The binder, a nanobody, covers a surface where helices meet an exposed strand on a bacterial helix-turn-helix domain-containing protein. The helices present a largely nonpolar patch bordered by two aspartates, and the strand offers backbone groups for hydrogen bonding.

Target sequence: MRADLMIALEKQMKAQGLTQTAAAKVLGVSQSRVSDIVRGKAENFSLDMLVTFAARMGKPARIVLSP

Starting nanobody: QVQLQESGGGLVAAGGSLRLSCAASGNIFGIRLVGWYRQAPGKERELVASILSSGRILYADSVKGRFTISRDNAKNTVYLAMASLKPEDTAVYYCAAHRIEYRSGSRRTLTLENYWGQGTQVTVSS

A model of the two together, with the target as the first chain:
């Protein structure tokens, strides 16, 4: 579930046209944290962190996660 | 299809206390997080406190030790007890509910939905 949330966050960033710097401001984290999300570094994030990040992105979405 | 109603805001002297309420109605299935946010004039909206469906609680550093979030599941209501209020706590306070549903089947999907209340004003006078 953590990896799927990270994929969804990246898709939302792209859908909103956010640079990593802009996304870092939205999420309230450093740009390096955003880079870790984009690169799938799931070990650096708890599930609670990722749920909180999804809430901060603020956009409803239905995201297909299949390969 | 989730409605949120905030109450409990008002004018209070510095050092005083208020308790905000956020009552949820409608289809609350899949709500993973309820949060209190605030926005002061000329500032960005910031998270104040959140409670996850697991019961885990998070606070912003600026309110830690002064504010307490709690939940009454029988009433579908989340509270923010605010103590030792300061003039810098003056803001419109918003309740938000965040739905996150993961569905498996022939194709995996994630549904993200956010619901916001209309806000309640808190003013702390010096």
């Amino acid at each position: 579930m953590r990896a799927d949330l990270m994929i969804a966050l990246e898709k939302q960033m792209k859908a909103q046209g956010l640079t990593q710097t802009a996304a870092a401001k939205v999420l309230g984290v450093s740009q390096s944290r955003v880079s870790d999300i984009v690169r799938g570094k799931a070990e650096n994030f708890s599930l609670d962190m990722l749920v909180t990040f999804a809430a901060r992105m603020g956009k409803p979405a239905r995201i297909v996660l299949s390969p | 299809q989730v409605q949120l109603q905030e109450s409990g805001g008002g004018l209070v002297a510095a050092g005083g206390s208020l308790r905000l309420s956020c009552a949820a109605s409608g289809n609350i299935f899949g709500i993973r997080l309820v949060g209190w946010y605030r926005q002061a004039p000329g500032k960005e909206r910031e998270l104040v406190a959140s409670i996850l469906s697991s019961g885990r609680i998070l606070y912003a550093d600026s309110v830690k030790g002064r504010f307490t979030i709690s939940r009454d599941n029988a009433k579908n209501t989340v509270y923010l007890a605010m103590a030792s209020l300061k003039p810098e706590d003056t803001a419109v306070y918003y309740c938000a509910a965040h739905r996150i549903e993961y569905r498996s089947g022939s194709r995996r999907t994630l549904t993200l939905e956010n619901y916001w209340g209309q806000g309640t004003q808190v003013t702390v006078s010096s």

Residues are numbered sequentially along each chain, not by an antibody scheme. All structures and outcomes here come from a predictive model, and real binding may differ.

## Variant 1: R108A

The binder's Arg108, in CDR3, forms a salt bridge with target Asp4, rests against Leu65 and makes hydrogen bonds to Leu65 and Ser66. With alanine in its place, predicted affinity falls, and the starting design remains the running best. The variant cannot be placed reliably on the target. Alanine can still make backbone hydrogen bonds, so the loss probably lies with the side chain.

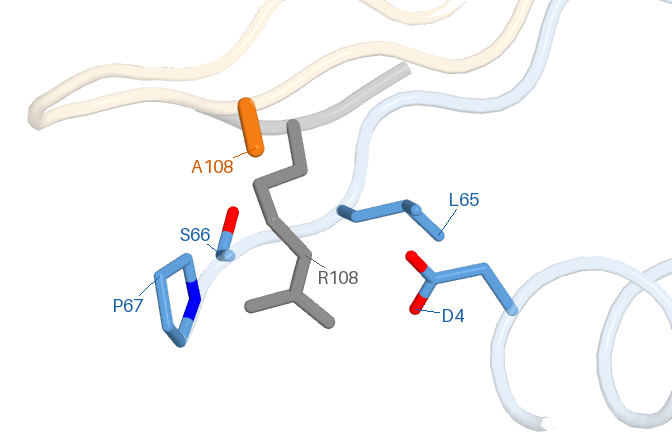
R108A beside target Asp4, Leu65, Ser66 and Pro67, with the old side chain gray, the new one orange and target residues blue. Here and below, any dashes link polar atoms that lie close in one sampled model; the description keeps to bonds found in a majority of the models.

## Variant 2: L58S

In CDR2, Leu58 only grazes target Thr52. Serine scores level with the running best in the prediction and is not kept. It brushes target Arg56 instead, which suggests that the leucine's bulk contributes little at this rim position.

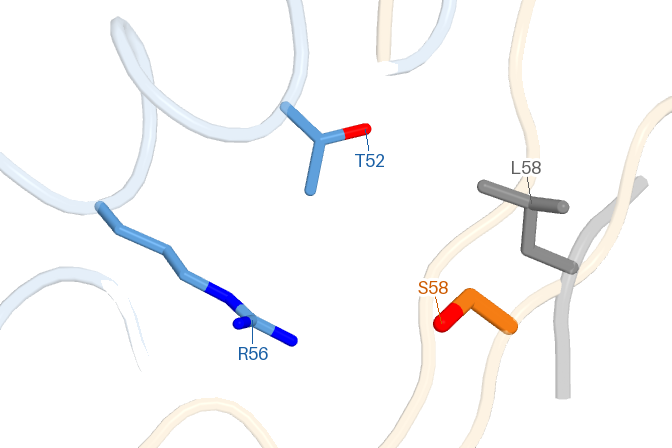
L58S with target Thr52 and Arg56.

## Variant 3: Y102A

Tyr102 of CDR3 lies against target Asp4 and Leu65 and hydrogen-bonds to the aspartate. Trimmed to alanine, it comes out behind in the prediction, so tyrosine stays. No dependable pose emerges, plausibly because one edit removes both a packing surface and a polar anchor.

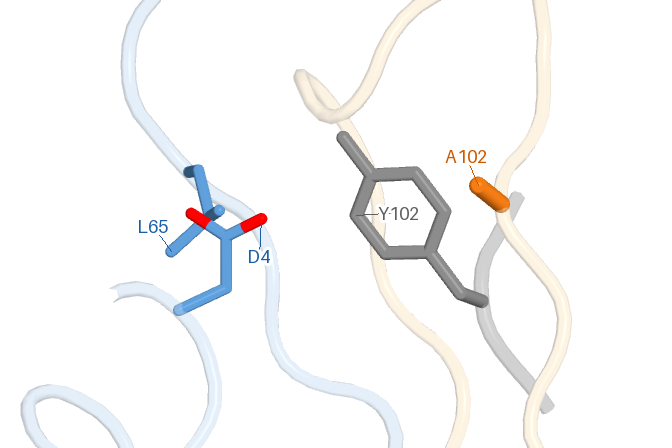
Y102A with target Asp4 and Leu65.

## Variant 4: L33Y and L112I

Leu33 in CDR1 sits on target Val51 and Thr52, while Leu112 in CDR3 pairs its backbone with that of target Ala61. When they become tyrosine and isoleucine respectively, predicted affinity rises, and both edits enter the running best.

Tyr33 covers target Thr52 and Ala55, and Ile112 keeps the backbone bond while adding packing against Ala61. Elsewhere, binder Arg32 and Tyr102 gain contact with target Met1, and binder Leu110 loses contact with target Leu65. A broad ring may suit the helix face, and a beta-branched residue may favor strand pairing, but neither edit can be credited alone.

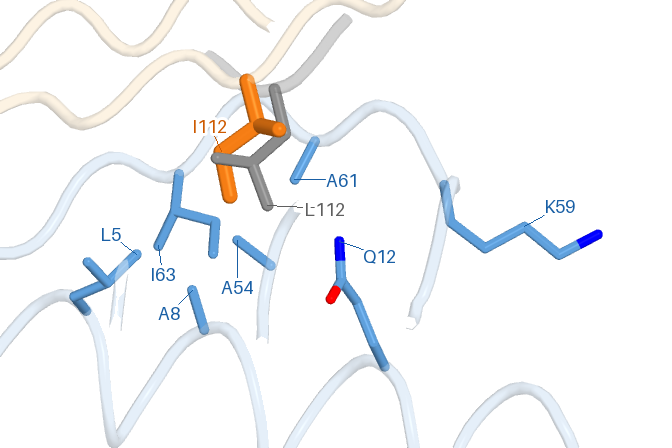
L112I among target residues including Leu5, Ala54 and Ala61.

## Variant 5: L110E

The binder's Leu110 meets target Leu5 with its side chain and target Ile63 through a backbone hydrogen bond. Glutamate here scores far below the running best in the prediction and is discarded. Its pose is uncertain, but a likely cost is stripping water from a carboxylate to set it against nonpolar surface.

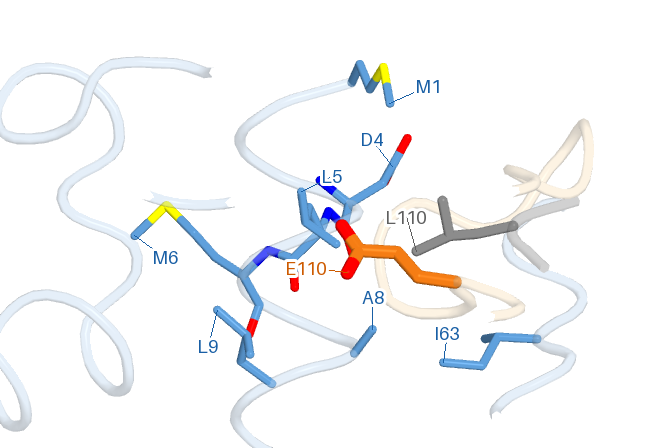
L110E laid onto the earlier design's pose, near target Asp4, Leu5 and Ile63.

## Variant 6: I112N

Asparagine replaces binder Ile112, which holds target Ala61 by both packing and backbone pairing. Predicted affinity falls, and isoleucine is retained. Asn112 preserves the backbone bond and adds a hydrogen bond to target Gln12, but gives up the packing. Binder His98 and Leu110 also pick up contacts with target Ala54 and Leu65 respectively. These gains apparently do not repay the loss of a nonpolar side chain.

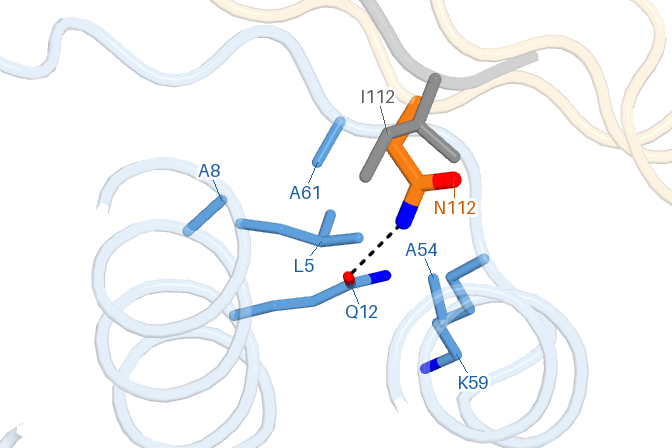
I112N with target Gln12, Ala54, Ala61 and their neighbors.

## Variant 7: L110K

Binder Leu110, which lies on target Leu5 and pairs with Ile63, now becomes lysine. The variant comes out far behind in the prediction and is dropped. It has no well-defined placement. Since charges of both signs fare badly, the position probably needs hydrophobic character, even with target Asp4 nearby.

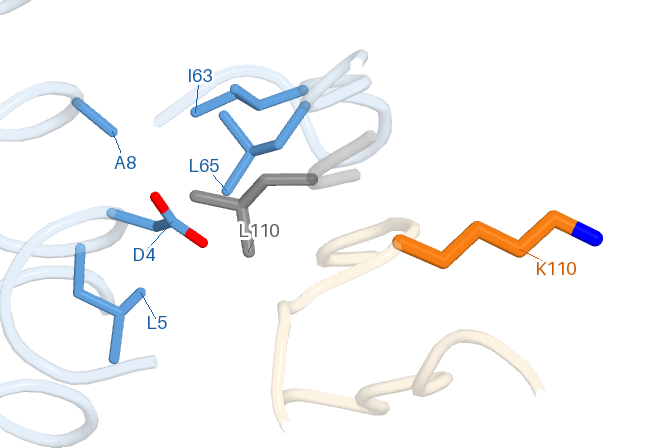
L110K with target Asp4, Leu5, Ala8, Ile63 and Leu65.

## Variant 8: L52T

In the running best, Leu52 of CDR2 leans on target Asp48 and Val51. Threonine scores below it in the prediction, so leucine remains. Thr52 still touches Asp48 and adds a hydrogen bond to it, but no longer reaches Val51, and binder Ile112 loses its packing against target Ala61. As at position 112, a new polar bond seems a poor trade for nonpolar contact.

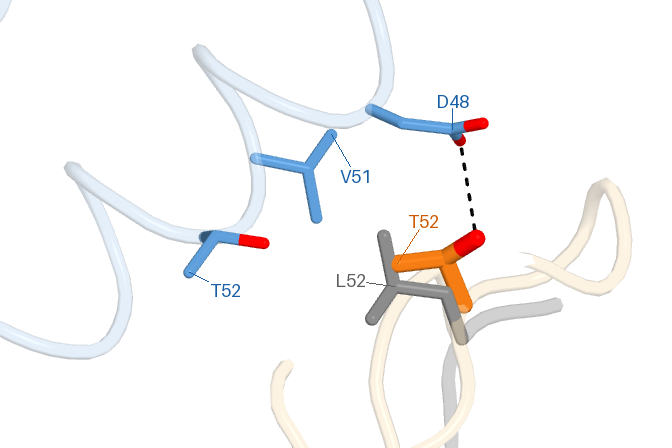
L52T with target Asp48, Val51 and Thr52.

## Variant 9: R32Y

Arg32 of CDR1 lies along target Met1 and Val51. With tyrosine there, predicted affinity falls sharply, and the edit is set aside. The model settles on no trustworthy pose. Arginine has a flexible hydrocarbon stem beneath its charge, which may follow this surface in a way that a rigid ring cannot.

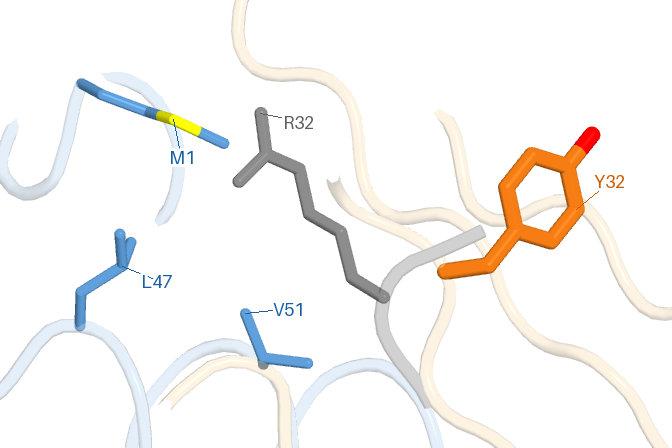
R32Y laid onto the earlier design's pose, with target Met1, Leu47 and Val51.

## Variant 10: R108P

Proline is tried at binder Arg108, which forms a salt bridge to target Asp4 and both touches and pairs backbones with target Leu65. The prediction puts this variant far behind, and arginine stays. No reliable complex is found. Proline lacks an amide hydrogen and restricts the backbone, so it probably disrupts strand pairing as well as removing the arginine's contacts.

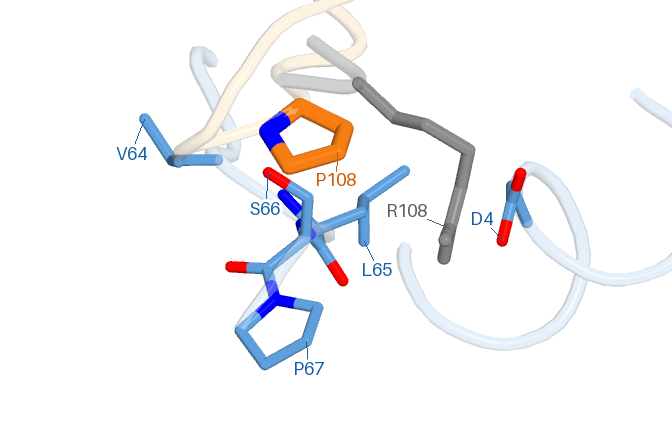
R108P laid onto the earlier design's pose, near target Asp4, Val64 and Leu65.

## Variant 11: S54F

Ser54 in CDR2 makes a hydrogen bond to target Asp48. On its replacement by phenylalanine, predicted affinity falls steeply, leaving the running best as it is. The binding geometry is unresolved. The ring cannot replace the hydroxyl's bond and may also crowd the aspartate.

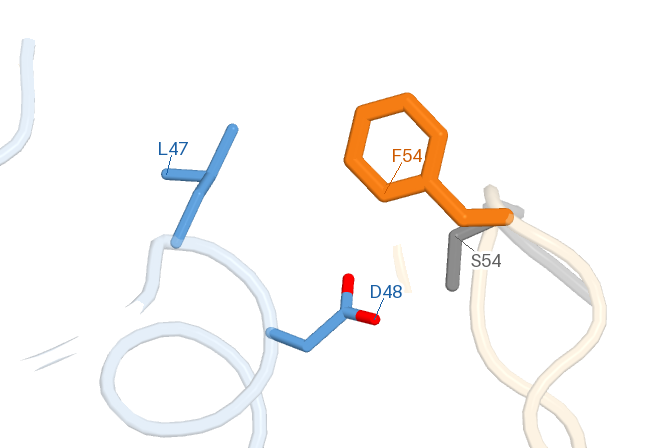
S54F laid onto the earlier design's pose, with target Leu47 and Asp48.

## Variant 12: L58Q

Binder Leu58, now in glancing contact with target Arg56, becomes glutamine. This variant comes out ahead in the prediction and is the new running best. Gln58 only skims target Thr52 and Arg56, so the contacts do not explain the gain. Polarity alone is a doubtful reason, since serine made no difference in the starting design.

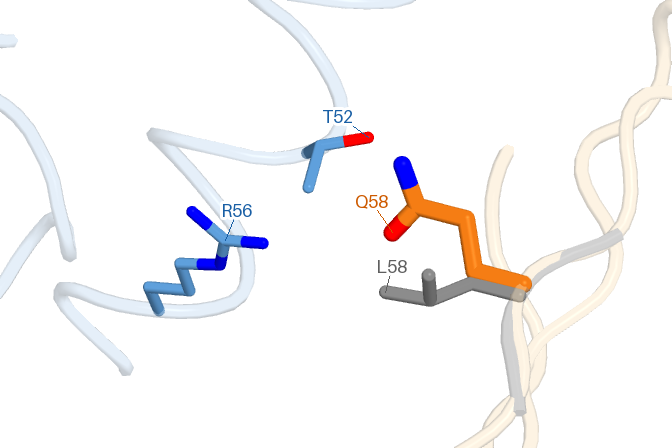
L58Q with target Thr52 and Arg56.

## Variant 13: Y102R

By this stage, binder Tyr102 nestles against target Met1, Asp4 and Leu65, with hydrogen bonds to Asp4 and the Met1 backbone. Arginine scores far below it in the prediction and is not adopted. Although arginine could in principle pair with Asp4, no convincing pose results. Together with the alanine variant, this suggests that the site depends on the shape and hydrogen bonding of tyrosine.

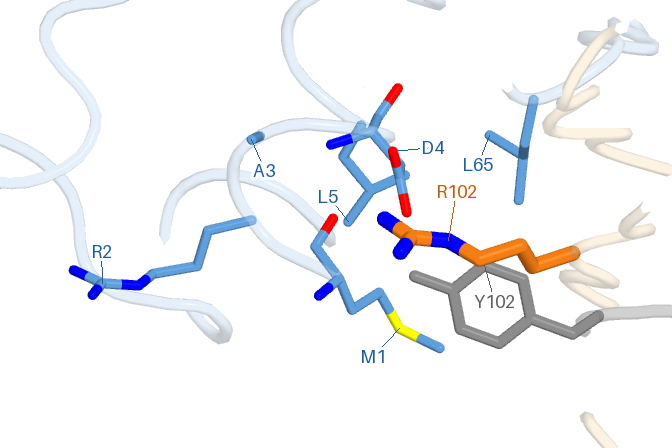
Y102R laid onto the earlier design's pose, near target Met1, Asp4 and Leu65.

## Variant 14: H98V

His98, near the start of CDR3, rests on target Ala55. With valine, predicted affinity rises, and the edit is carried forward. Val98 keeps that contact, and binder Ile112 gains one with target Ala54. Meanwhile binder Tyr33 leaves target Thr52, and binder Asn114 loses its hydrogen bond to the backbone of target Gly58. A compact nonpolar side chain may match the alanine better and let the loop settle differently.

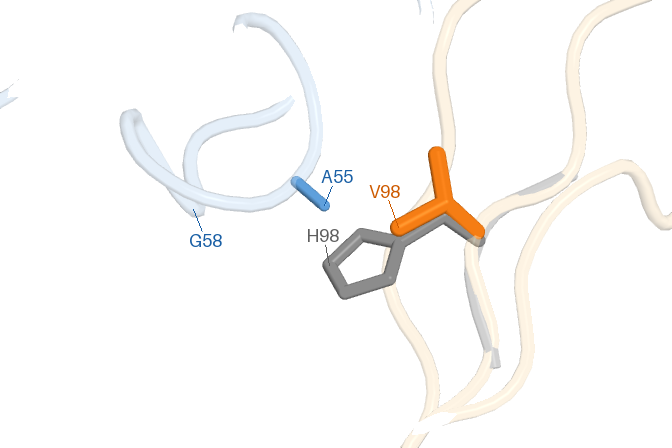
H98V with target Ala55 and Gly58.

## Variant 15: R103Y

Arg103 of CDR3 has no lasting contact with the target. Changing it to tyrosine leaves predicted affinity about the same, and arginine is kept. The tyrosine finds no steady partner either, consistent with a position outside the interface.

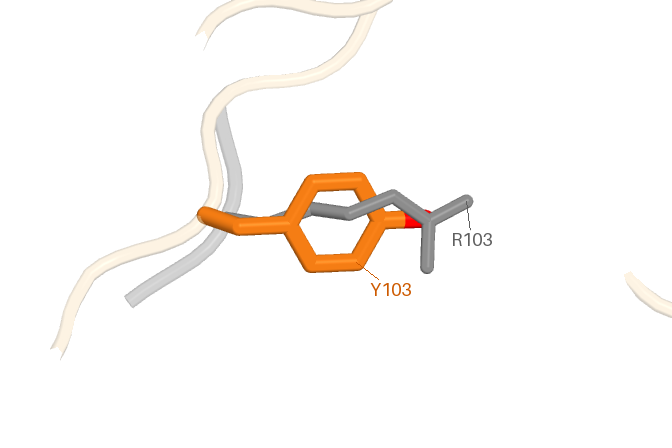
R103Y, with no target residue close enough to be drawn.

## Variant 16: I100Y

The binder's Ile100 spans target Leu5 and Val51. Tyrosine comes out far behind in the prediction, so isoleucine holds its place. The variant has no clear docking position. The space between these target residues is probably too tight for a ring or too nonpolar for its hydroxyl.

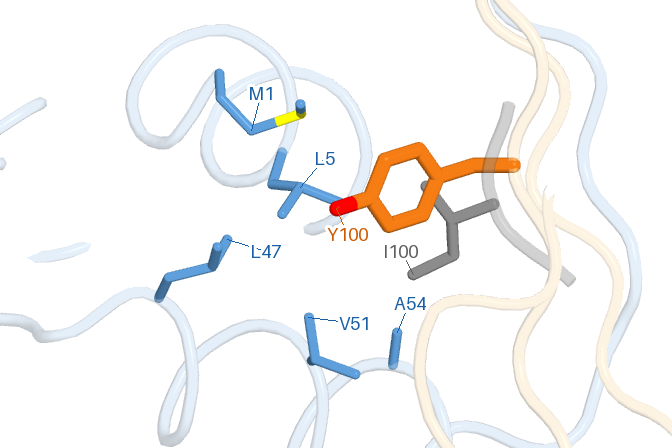
I100Y laid onto the target region around Leu5, Leu47 and Val51.

## Variant 17: R107E

Binder Arg107 lies against target Val64, close to the like charge of target Arg62. Reversing its charge with glutamate gives a near tie in the prediction, and the edit is not kept. Glu107 maintains the Val64 contact and forms a salt bridge with Arg62. Competition from water may leave this ion pair with little net value.

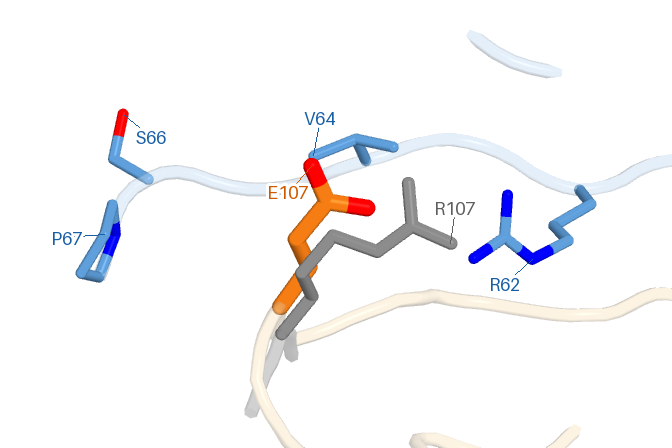
R107E with target Arg62, Val64, Ser66 and Pro67.

## Variant 18: Y33N

Binder Tyr33, whose ring now rests on target Ala55, is changed to asparagine. Predicted affinity falls a long way, and tyrosine stays. Asn33 touches target Val51 instead of Ala55. A small amide probably covers this helix poorly, though the result does not show whether tyrosine alone improves on the original leucine.

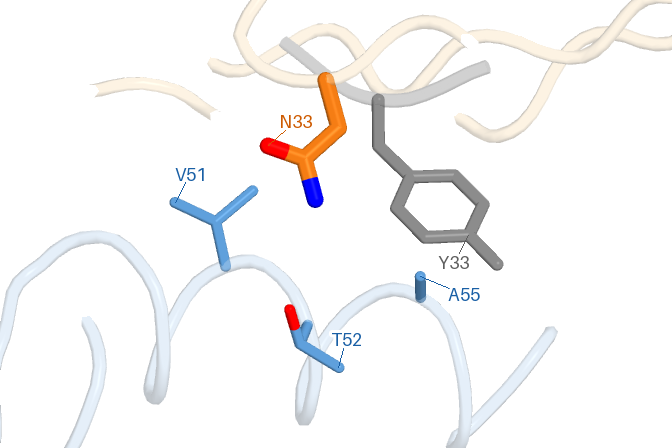
Y33N with target Val51, Thr52 and Ala55.

## Variant 19: R107K

Lysine replaces binder Arg107, still on target Val64 and near target Arg62. The variant scores about even with the running best in the prediction and is not taken up. Lys107 keeps the Val64 contact without the close approach of like charges. All three residues seen here touch Val64, and their charge appears to matter little.

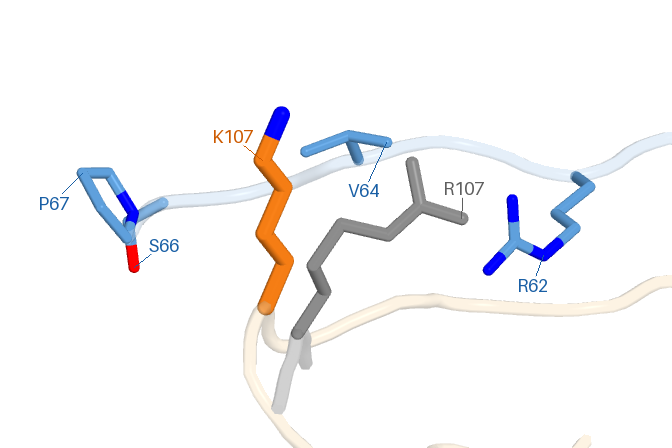
R107K with target Arg62, Val64, Ser66 and Pro67.

## What the target wants

The overall best is variant 14, which carries L33Y, L58Q, H98V and L112I. It scores far above the starting design in the prediction, and its interface is modelled with confidence.

Final nanobody: QVQLQESGGGLVAAGGSLRLSCAASGNIFGIRYVGWYRQAPGKERELVASILSSGRIQYADSVKGRFTISRDNAKNTVYLAMASLKPEDTAVYYCAAVRIEYRSGSRRTLTIENYWGQGTQVTVSS

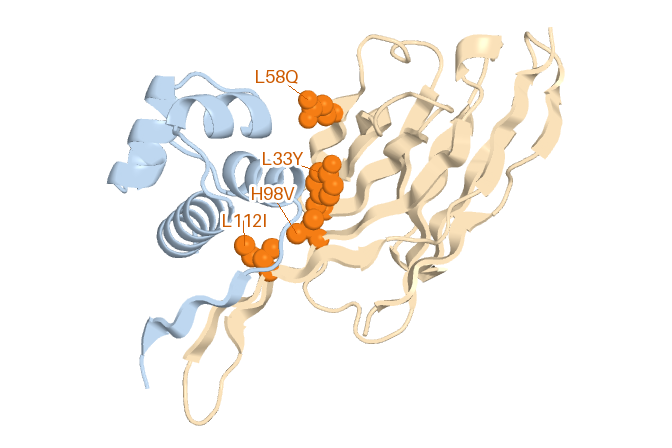
The final complex, with the target pale blue, the binder pale orange and side chains that differ from the start as orange spheres.

The predictions favor a CDR3 that runs along the target's strand, with binder positions 108, 110 and 112 pairing backbones with target Leu65, Ile63 and Ala61. Over the helices they favor aliphatic side chains: binder Ile100, Leu110 and Ile112 around target Leu5, Leu52 on target Val51, and Val98 on target Ala55, which also takes the ring of binder Tyr33.

Around this core, the preferred binder residues are Tyr102 and Ser54, hydrogen-bonded to target Asp4 and Asp48 respectively, and a flexible Arg32 across target Met1 and Val51. Arginine is also favored at 108, although its salt bridge is absent from the final model. Glutamine is preferred at 58 for unclear reasons, while 103 and 107 tolerate the changes tried.

The predictions argue against charge at binder position 110, proline or alanine at 108, loss of the tyrosine at 102, and aromatic rings at 32, 54 or 100. They also disfavor small polar residues at 33, 52 and 112, even where these add a hydrogen bond.